# Designing a nanobody against an ABM domain-containing protein

The starting design is a 124-residue nanobody with no reliably predicted position on its target, an ABM domain-containing protein from Enterobacterales. All structures and outcomes here are computed rather than measured, with each effect judged at the predicted interface.

Target sequence: MITVIAEIKVRSGHLDEIVKRFQALQAEVLAEEGCYQYAPLTDTLPAIEPQTLAPDTIFMLERWGSHAHLDAHLKTAHMVRHHKETQDQVESVTLRILTDRSAISTQK

Starting nanobody: QVQLVESGGGMVQPGGSLRLSCAASGFTRYPYSMAWVRRAPGKGPEWVSTISFTGATKYYADSVKGRFTISRDNAKNTLYLQMNSLKPEDTALYYCARGFAYVDGISWEGLEYWGQGTQVTVSS

The two are predicted to dock like this:
Amino acid sequence: MITVIAEIKVRSGHLDEIVKRFQALQAEVLAEEGCYQYAPLTDTLPAIEPQTLAPDTIFMLERWGSHAHLDAHLKTAHMVRHHKETQDQVESVTLRILTDRSAISTQK
Amino acid sequence: QVQLVESGGGMVQPGGSLRLSCAASGFTRYPYSMAWVRRAPGKGPEWVSTISFTGATKYYADSVKGRFTISRDNAKNTLYLQMNSLKPEDTALYYCARGFAYVDGISWEGLEYWGQGTQVTVSS
Repeated sequence: MITVIAEIKVRSGHLDEIVKRFQALQAEVLAEEGCYQYAPLTDTLPAIEPQTLAPDTIFMLERWGSHAHLDAHLKTAHMVRHHKETQDQVESVTLRILTDRSAISTQK
Repeated sequence: QVQLVESGGGMVQPGGSLRLSCAASGFTRYPYSMAWVRRAPGKGPEWVSTISFTGATKYYADSVKGRFTISRDNAKNTLYLQMNSLKPEDTALYYCARGFAYVDGISWEGLEYWGQGTQVTVSS
């Protein structure tokens, strides 16, 4: 089980379009083998201290059964098409691939 | 800008070993697989090996299975090819390559970013 946080910085004016694209993909991705979570997130507004804002940024919160499941996800036709169609609106992608170190399980 | 720089080529006798390296730099937009492709004198590109983004899945051409090992170090953004039991037919210019995103592991088609190549020559 791995957690992925993908920070996707989009070109100004394109945030809502890219969010809608992720919303449209969501059912297909959740149906993939080894997908336990696939959620597009944006900053909660209004901001509060000490909140750090990331304007024009989508945080994908993902859970995959393994590295192999994540690799298979990236090979899917719907992800390849998504990447091709959004490449001119996406400025950068930063990935964090994380292991849950919780002492108490919160997953049901 | 993505930039790929190969190194580690050279001249070696049949049965010898070489380790190729590829330093990748530049901004990455999407997770990507990486591949080695070779071009022998007077021939077109031949796909050699592919490694998945996480490194969990590796693919090899039949001609190199059991002799070559692909690996990657994502912390150093470096791709490797360990070549053992080299044969004269392995003589080629070896390229490190990647797609703009994920590419299937068995073809050189769709690879958009290429290095300059590193020469491997296997002769007695």

Residues are numbered sequentially along each chain, not by an antibody scheme. Every substitution is in the nanobody, whose three binding loops are CDR1, CDR2 and CDR3.

1. What does Y30T do in CDR1, where Tyr30 has no dependable target contacts to begin with? The substitution is predicted to be damaging, so the starting design stays. The nanobody's position remains uncertain. Threonine offers much less surface than an aromatic ring, but there are no contacts to confirm that explanation.

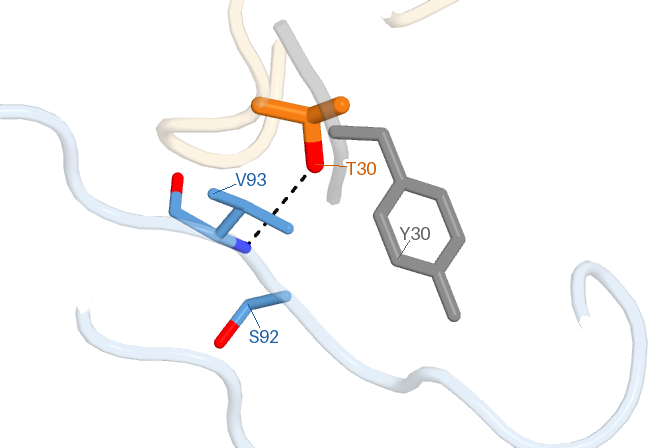
Y30T near target Ser92 and Val93, with the old binder laid onto the new pose, the old side chain gray, the new one orange and target residues blue. Only one of the repeated predictions is pictured each time, with dashes for its possible hydrogen bonds; the text counts only contacts that most of the models share.

2. How do F100P and W108Y fare together, replacing two CDR3 aromatics with no established partners on the target? The pair is predicted to be tolerated, about level with the starting design, and is not carried forward. No clear binding position emerges, and the separate effects of the two substitutions are unknown.

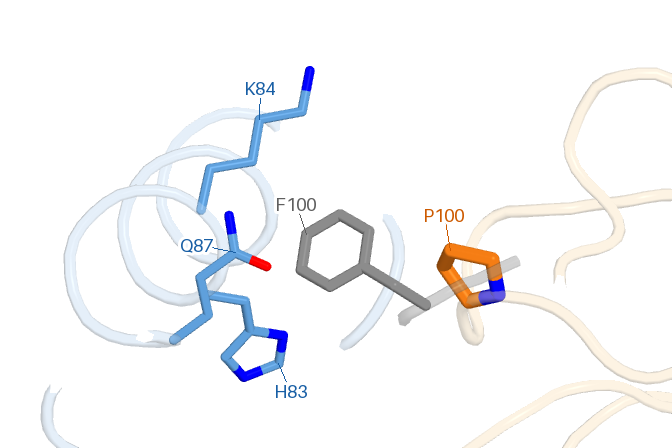
F100P beside target His83, Lys84 and Gln87.

3. What if F100R puts a positive charge in place of Phe100, whose contacts are still undefined? Compared with the starting design, this is predicted to be damaging, and it is dropped. Arginine is long, flexible and costly to bury, but with the complex still unsettled, the cause remains open.

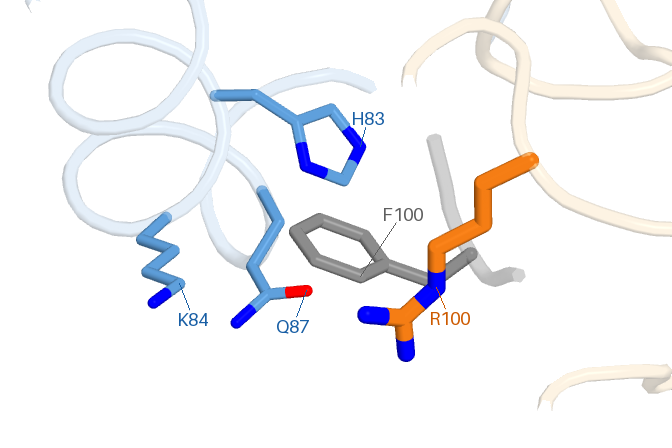
F100R with target His83, Lys84 and Gln87.

4. How does the same exchange work in CDR1, as F27R, where Phe27 has no reliable contact? It is predicted to be tolerated, with no clear gain, so the starting design remains the best so far. Arg27 lies against Glu91 in a target strand and hydrogen-bonds to its backbone. A plausible new contact does not necessarily improve the interface as a whole.

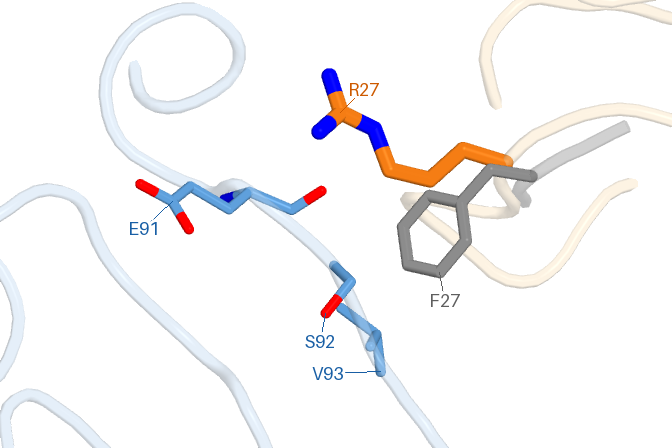
F27R alongside target Glu91, Ser92 and Val93.

5. What comes of combining Y30S in CDR1 with T54L in CDR2, when neither Tyr30 nor Thr54 can be placed against the target with confidence? The combination is predicted to be damaging and is set aside. This design also lacks a settled position. One substitution removes a ring and the other a hydroxyl, and either or both could be responsible.

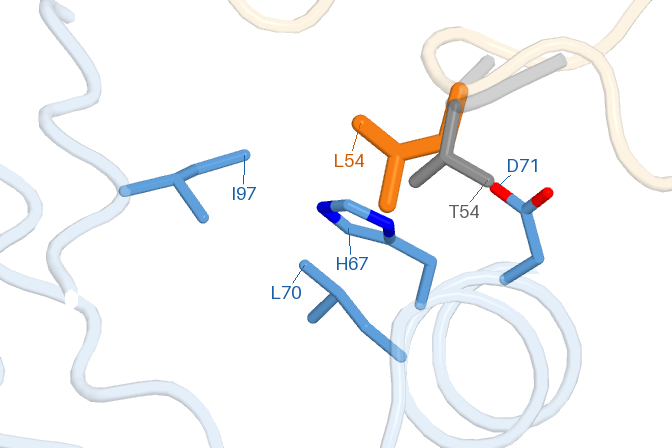
T54L near target His67, Leu70, Asp71 and Ile97.

6. What happens with S33D in CDR1 and F100M in CDR3, given that Ser33 and Phe100 have no defined partners? Together they are predicted to be strongly advantageous, and this becomes the best design so far. The nanobody now has a defined position, with Asp33 forming a salt bridge to target Lys75 and Met100 resting against target His83, both on the target's helical surface. The charge pair may fix the orientation while flexible methionine adapts to the histidine ring. Because the substitutions arrive together, neither can take sole credit.

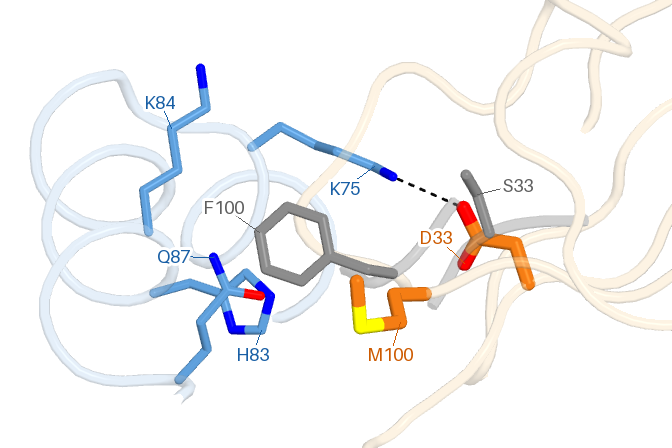
F100M and S33D with target Lys75, His83, Lys84 and Gln87.

7. Tyr30 now lies against target His83, Val90 and Val93, while Thr54 touches target His67 and Asp71 and hydrogen-bonds to the latter. What follows from Y30F with T54S? These conservative substitutions are predicted to be severely damaging, and neither is kept. The nanobody loses its defined position. Only a hydroxyl and a methyl group are removed, which suggests that at least one of them matters to the fit.

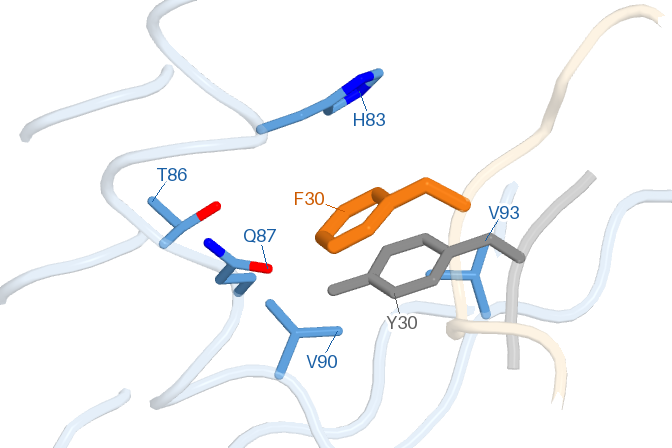
Y30F among target His83, Thr86, Gln87, Val90 and Val93.

8. What does S52D do in CDR2, where Ser52 sits against target Asp71 and hydrogen-bonds to it? It is predicted to be highly damaging, so Ser52 stays. The complex can no longer be modelled with confidence. A likely reason is that a hydrogen-bond donor gives way to a negative charge, directly beside the target's own carboxylate.

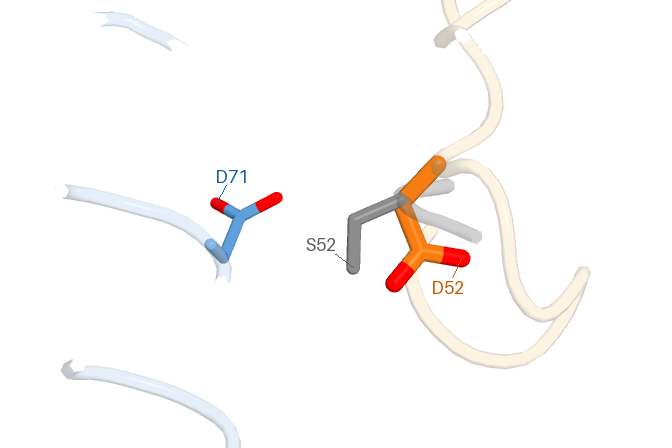
S52D next to target Asp71.

9. Asp33 pairs with target Lys75, and Met100 meets target His83. How does the design respond to D33A with M100F? The pair is predicted to be strongly damaging and is discarded. Phe100 still meets His83, but Ala33 has no lasting contact. Nanobody Arg29 and Ala101 lose hydrogen bonds, while Tyr59 gains one to Lys75 and Tyr102 trades target Leu74 for Lys75 and Val80. The missing salt bridge is a plausible cause, although the return of phenylalanine may contribute.

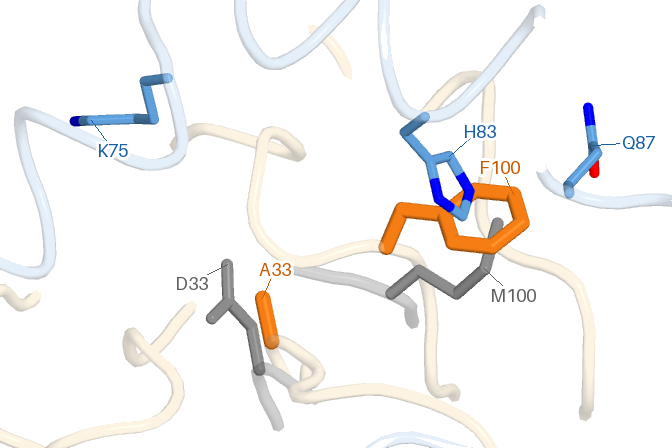
M100F and D33A with target Lys75, His83 and Gln87.

10. What is the effect of A101L in CDR3, where the backbone of Ala101 hydrogen-bonds to target Lys75? The prediction is that it is very damaging, and alanine is retained. Leu101 only grazes Lys75, and its neighbour Tyr102 loses contact with target Leu74, Met79 and His83. The larger side chain probably cannot fit without displacing the loop.

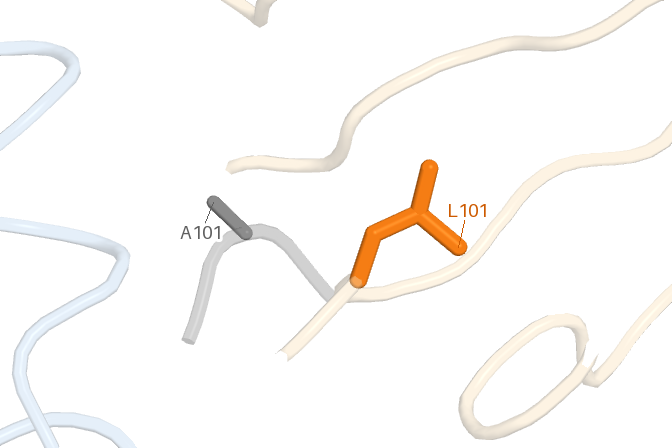
A101L, with the old binder laid onto the new pose and no target residue close enough to draw.

11. What about I106K, at a CDR3 position where Ile106 makes no persistent contact with the target? It is predicted to be advantageous, and it joins S33D and F100M in the best design so far. Lys106 makes no persistent contact either, although nanobody Arg29 gains one with target Ser92. Lysine might suit a solvent-facing position or alter the loop's shape, but the contacts do not directly explain the gain.

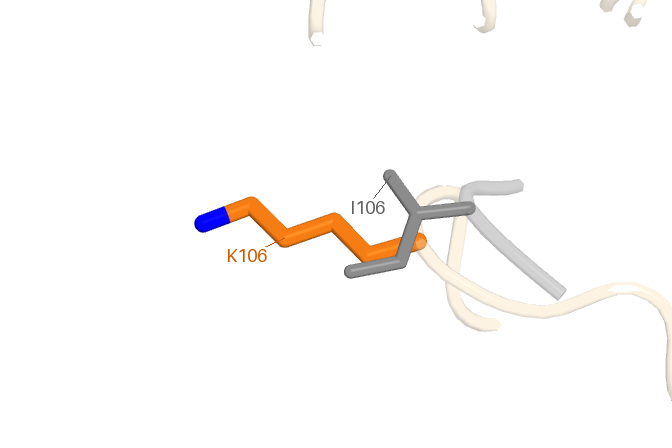
I106K, with no target residue near enough to be shown.

12. Tyr102 in CDR3 rests on target Leu74, Met79 and His83. What does Y102E make of that site? Glutamate is predicted to be severely damaging and is not adopted. Glu102 finds no stable partner, and the nanobody shifts. Its Arg29 and Tyr30 lose hydrogen bonds to the backbone of target Val93 and Val90, while new contacts form with target Asp71, Gln87 and Glu91. This largely nonpolar patch probably suits an aromatic ring much better than a carboxylate.

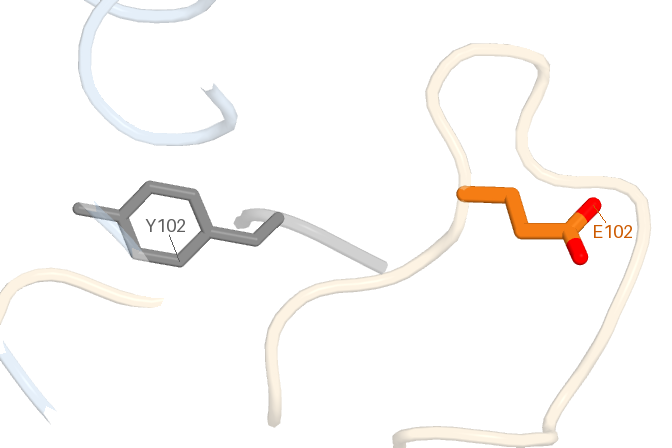
Y102E, with the old binder overlaid on the new pose and no target residue within drawing range.

13. How does W108Y fare alone, given that Trp108 in CDR3 has no consistent contact with the target? Against the best design so far, it is predicted to be highly damaging, so tryptophan stays. Tyr108 also lacks a consistent contact. Elsewhere, nanobody Tyr30 and Ala101 lose their hydrogen bonds and Arg29 leaves target Ser92, while new contacts appear with target Val80 and Gln87. Tryptophan may support the loop's shape from within. The same substitution is tolerated alongside F100P in design 2, perhaps because there is no settled interface there to disturb.

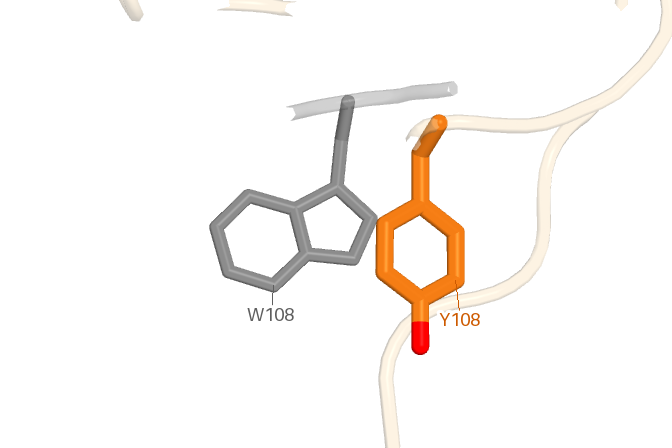
W108Y, with no target residue close enough to appear.

14. What if Y102L puts an aliphatic side chain where Tyr102 meets target Leu74, Met79 and His83? This is predicted to be strongly damaging, and tyrosine is kept. Leu102 merely brushes target Lys75, and nanobody Arg29, Tyr30 and Thr57 each lose a contact. Taken with Y102E, this suggests that the patch calls for the reach and flat face of the ring, and that hydrophobicity alone is not enough.

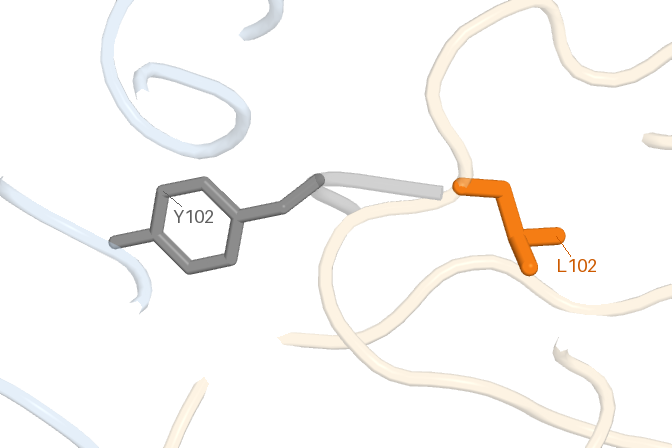
Y102L, with the old binder placed on the new pose and no target residue near enough to draw.

15. Ala101 now touches target Leu74 as well as hydrogen-bonding through its backbone to target Lys75. What does A101S change? The added hydroxyl is predicted to be very damaging, and the best design so far stands. Ser101 makes only glancing contact with target Val80. Nanobody Tyr30 trades its hydrogen bond to target Val90 for one to Thr86, and nanobody Pro31 loses target Val93. Since leucine and serine both fare badly, the position seems to need a side chain that is both small and nonpolar.

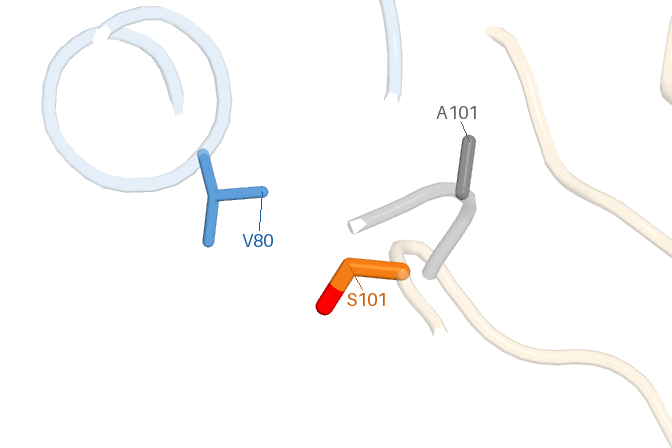
A101S near target Val80, with the old binder laid onto the new pose.

16. In CDR1, Arg29 touches target Ser92 and shares a backbone-to-backbone hydrogen bond with target Val93, while Pro31 nestles against target Leu74, Val93 and Leu95. What results from R29Q with P31L? The pair is predicted to be damaging and is not carried forward. Gln29 keeps both of arginine's contacts, but Leu31 keeps only Leu95. Nanobody Tyr30 also loses Val93, and Ala101 loses Leu74. This points toward the loss of proline's compact, rigid ring, though neither substitution is tested alone.

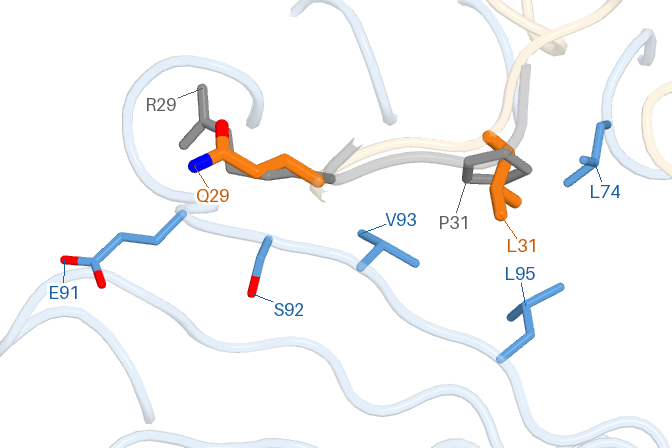
R29Q and P31L with target Leu74, Glu91, Ser92, Val93 and Leu95.

17. What does T57N do in CDR2, where Thr57 lies against target Asp71 and hydrogen-bonds to it through both backbone and side chain? Asparagine is predicted to be severely damaging, so threonine remains. Asn57 only skims target Ala68 and Asp71. Nanobody Arg29 and Tyr30 lose their hydrogen bonds to the target backbone, although contacts form with target Leu70, Thr86 and Gln87. Asparagine can donate hydrogen bonds too, but its longer side chain probably cannot reproduce threonine's geometry.

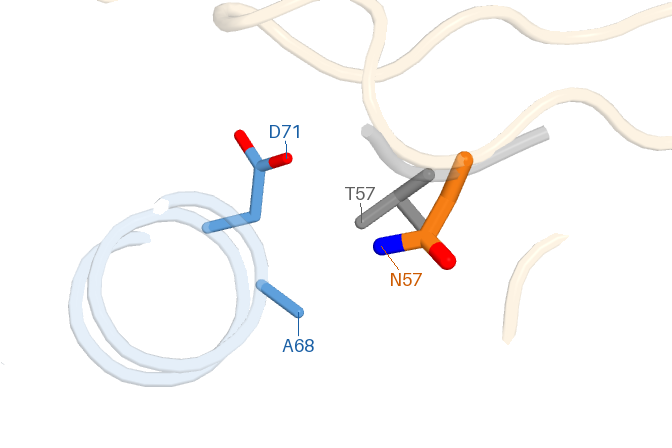
T57N beside target Ala68 and Asp71.

The best design overall is design 11, which carries S33D, F100M and I106K. Together these are predicted to be strongly advantageous over the start, and the modelled interface is moderately confident.

Final nanobody: QVQLVESGGGMVQPGGSLRLSCAASGFTRYPYDMAWVRRAPGKGPEWVSTISFTGATKYYADSVKGRFTISRDNAKNTLYLQMNSLKPEDTALYYCARGMAYVDGKSWEGLEYWGQGTQVTVSS

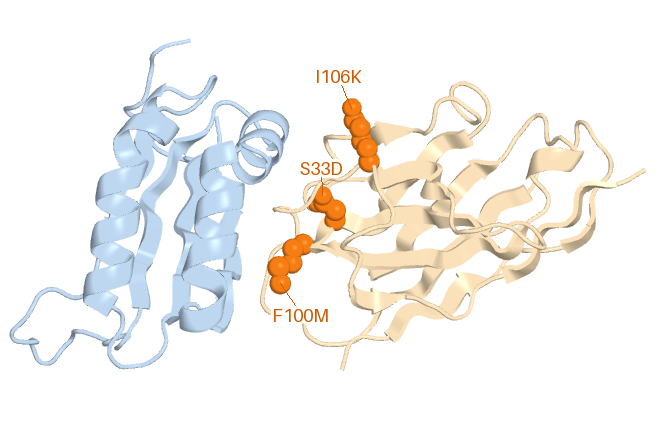
The whole final complex, with the target pale blue, the nanobody pale orange and the side chains changed by S33D, F100M and I106K as orange spheres.

The predictions favor a binder that spans the target's helical surface and the neighbouring strand. Target Asp71 takes hydrogen bonds from the small hydroxyl-bearing CDR2 residues Ser52, Thr54 and Thr57, while nanobody Phe53 covers target Leu70, Leu74 and Leu95. Target Lys75 pairs with an acidic side chain at nanobody position 33 and with the CDR3 backbone at Ala101 and Val103.

In CDR3, the favored arrangement has methionine at 100 against target His83, a small nonpolar residue at 101, and tyrosine at 102 across target Leu74, Met79 and His83. In CDR1, the backbone at 29 pairs with target Val93, Tyr30 provides both a broad ring and a hydrogen bond to the backbone of target Val90, and compact Pro31 fits against nonpolar side chains. Lys106 and Trp108 are favored despite having no steady partner on the target.

The predictions argue against a negative charge facing target Asp71, added bulk or polarity at nanobody position 101, and loss of the ring at 102. They also counsel care with mild-looking exchanges such as T57N, W108Y or Y30F with T54S, since a small change in one place can disturb contacts across the interface.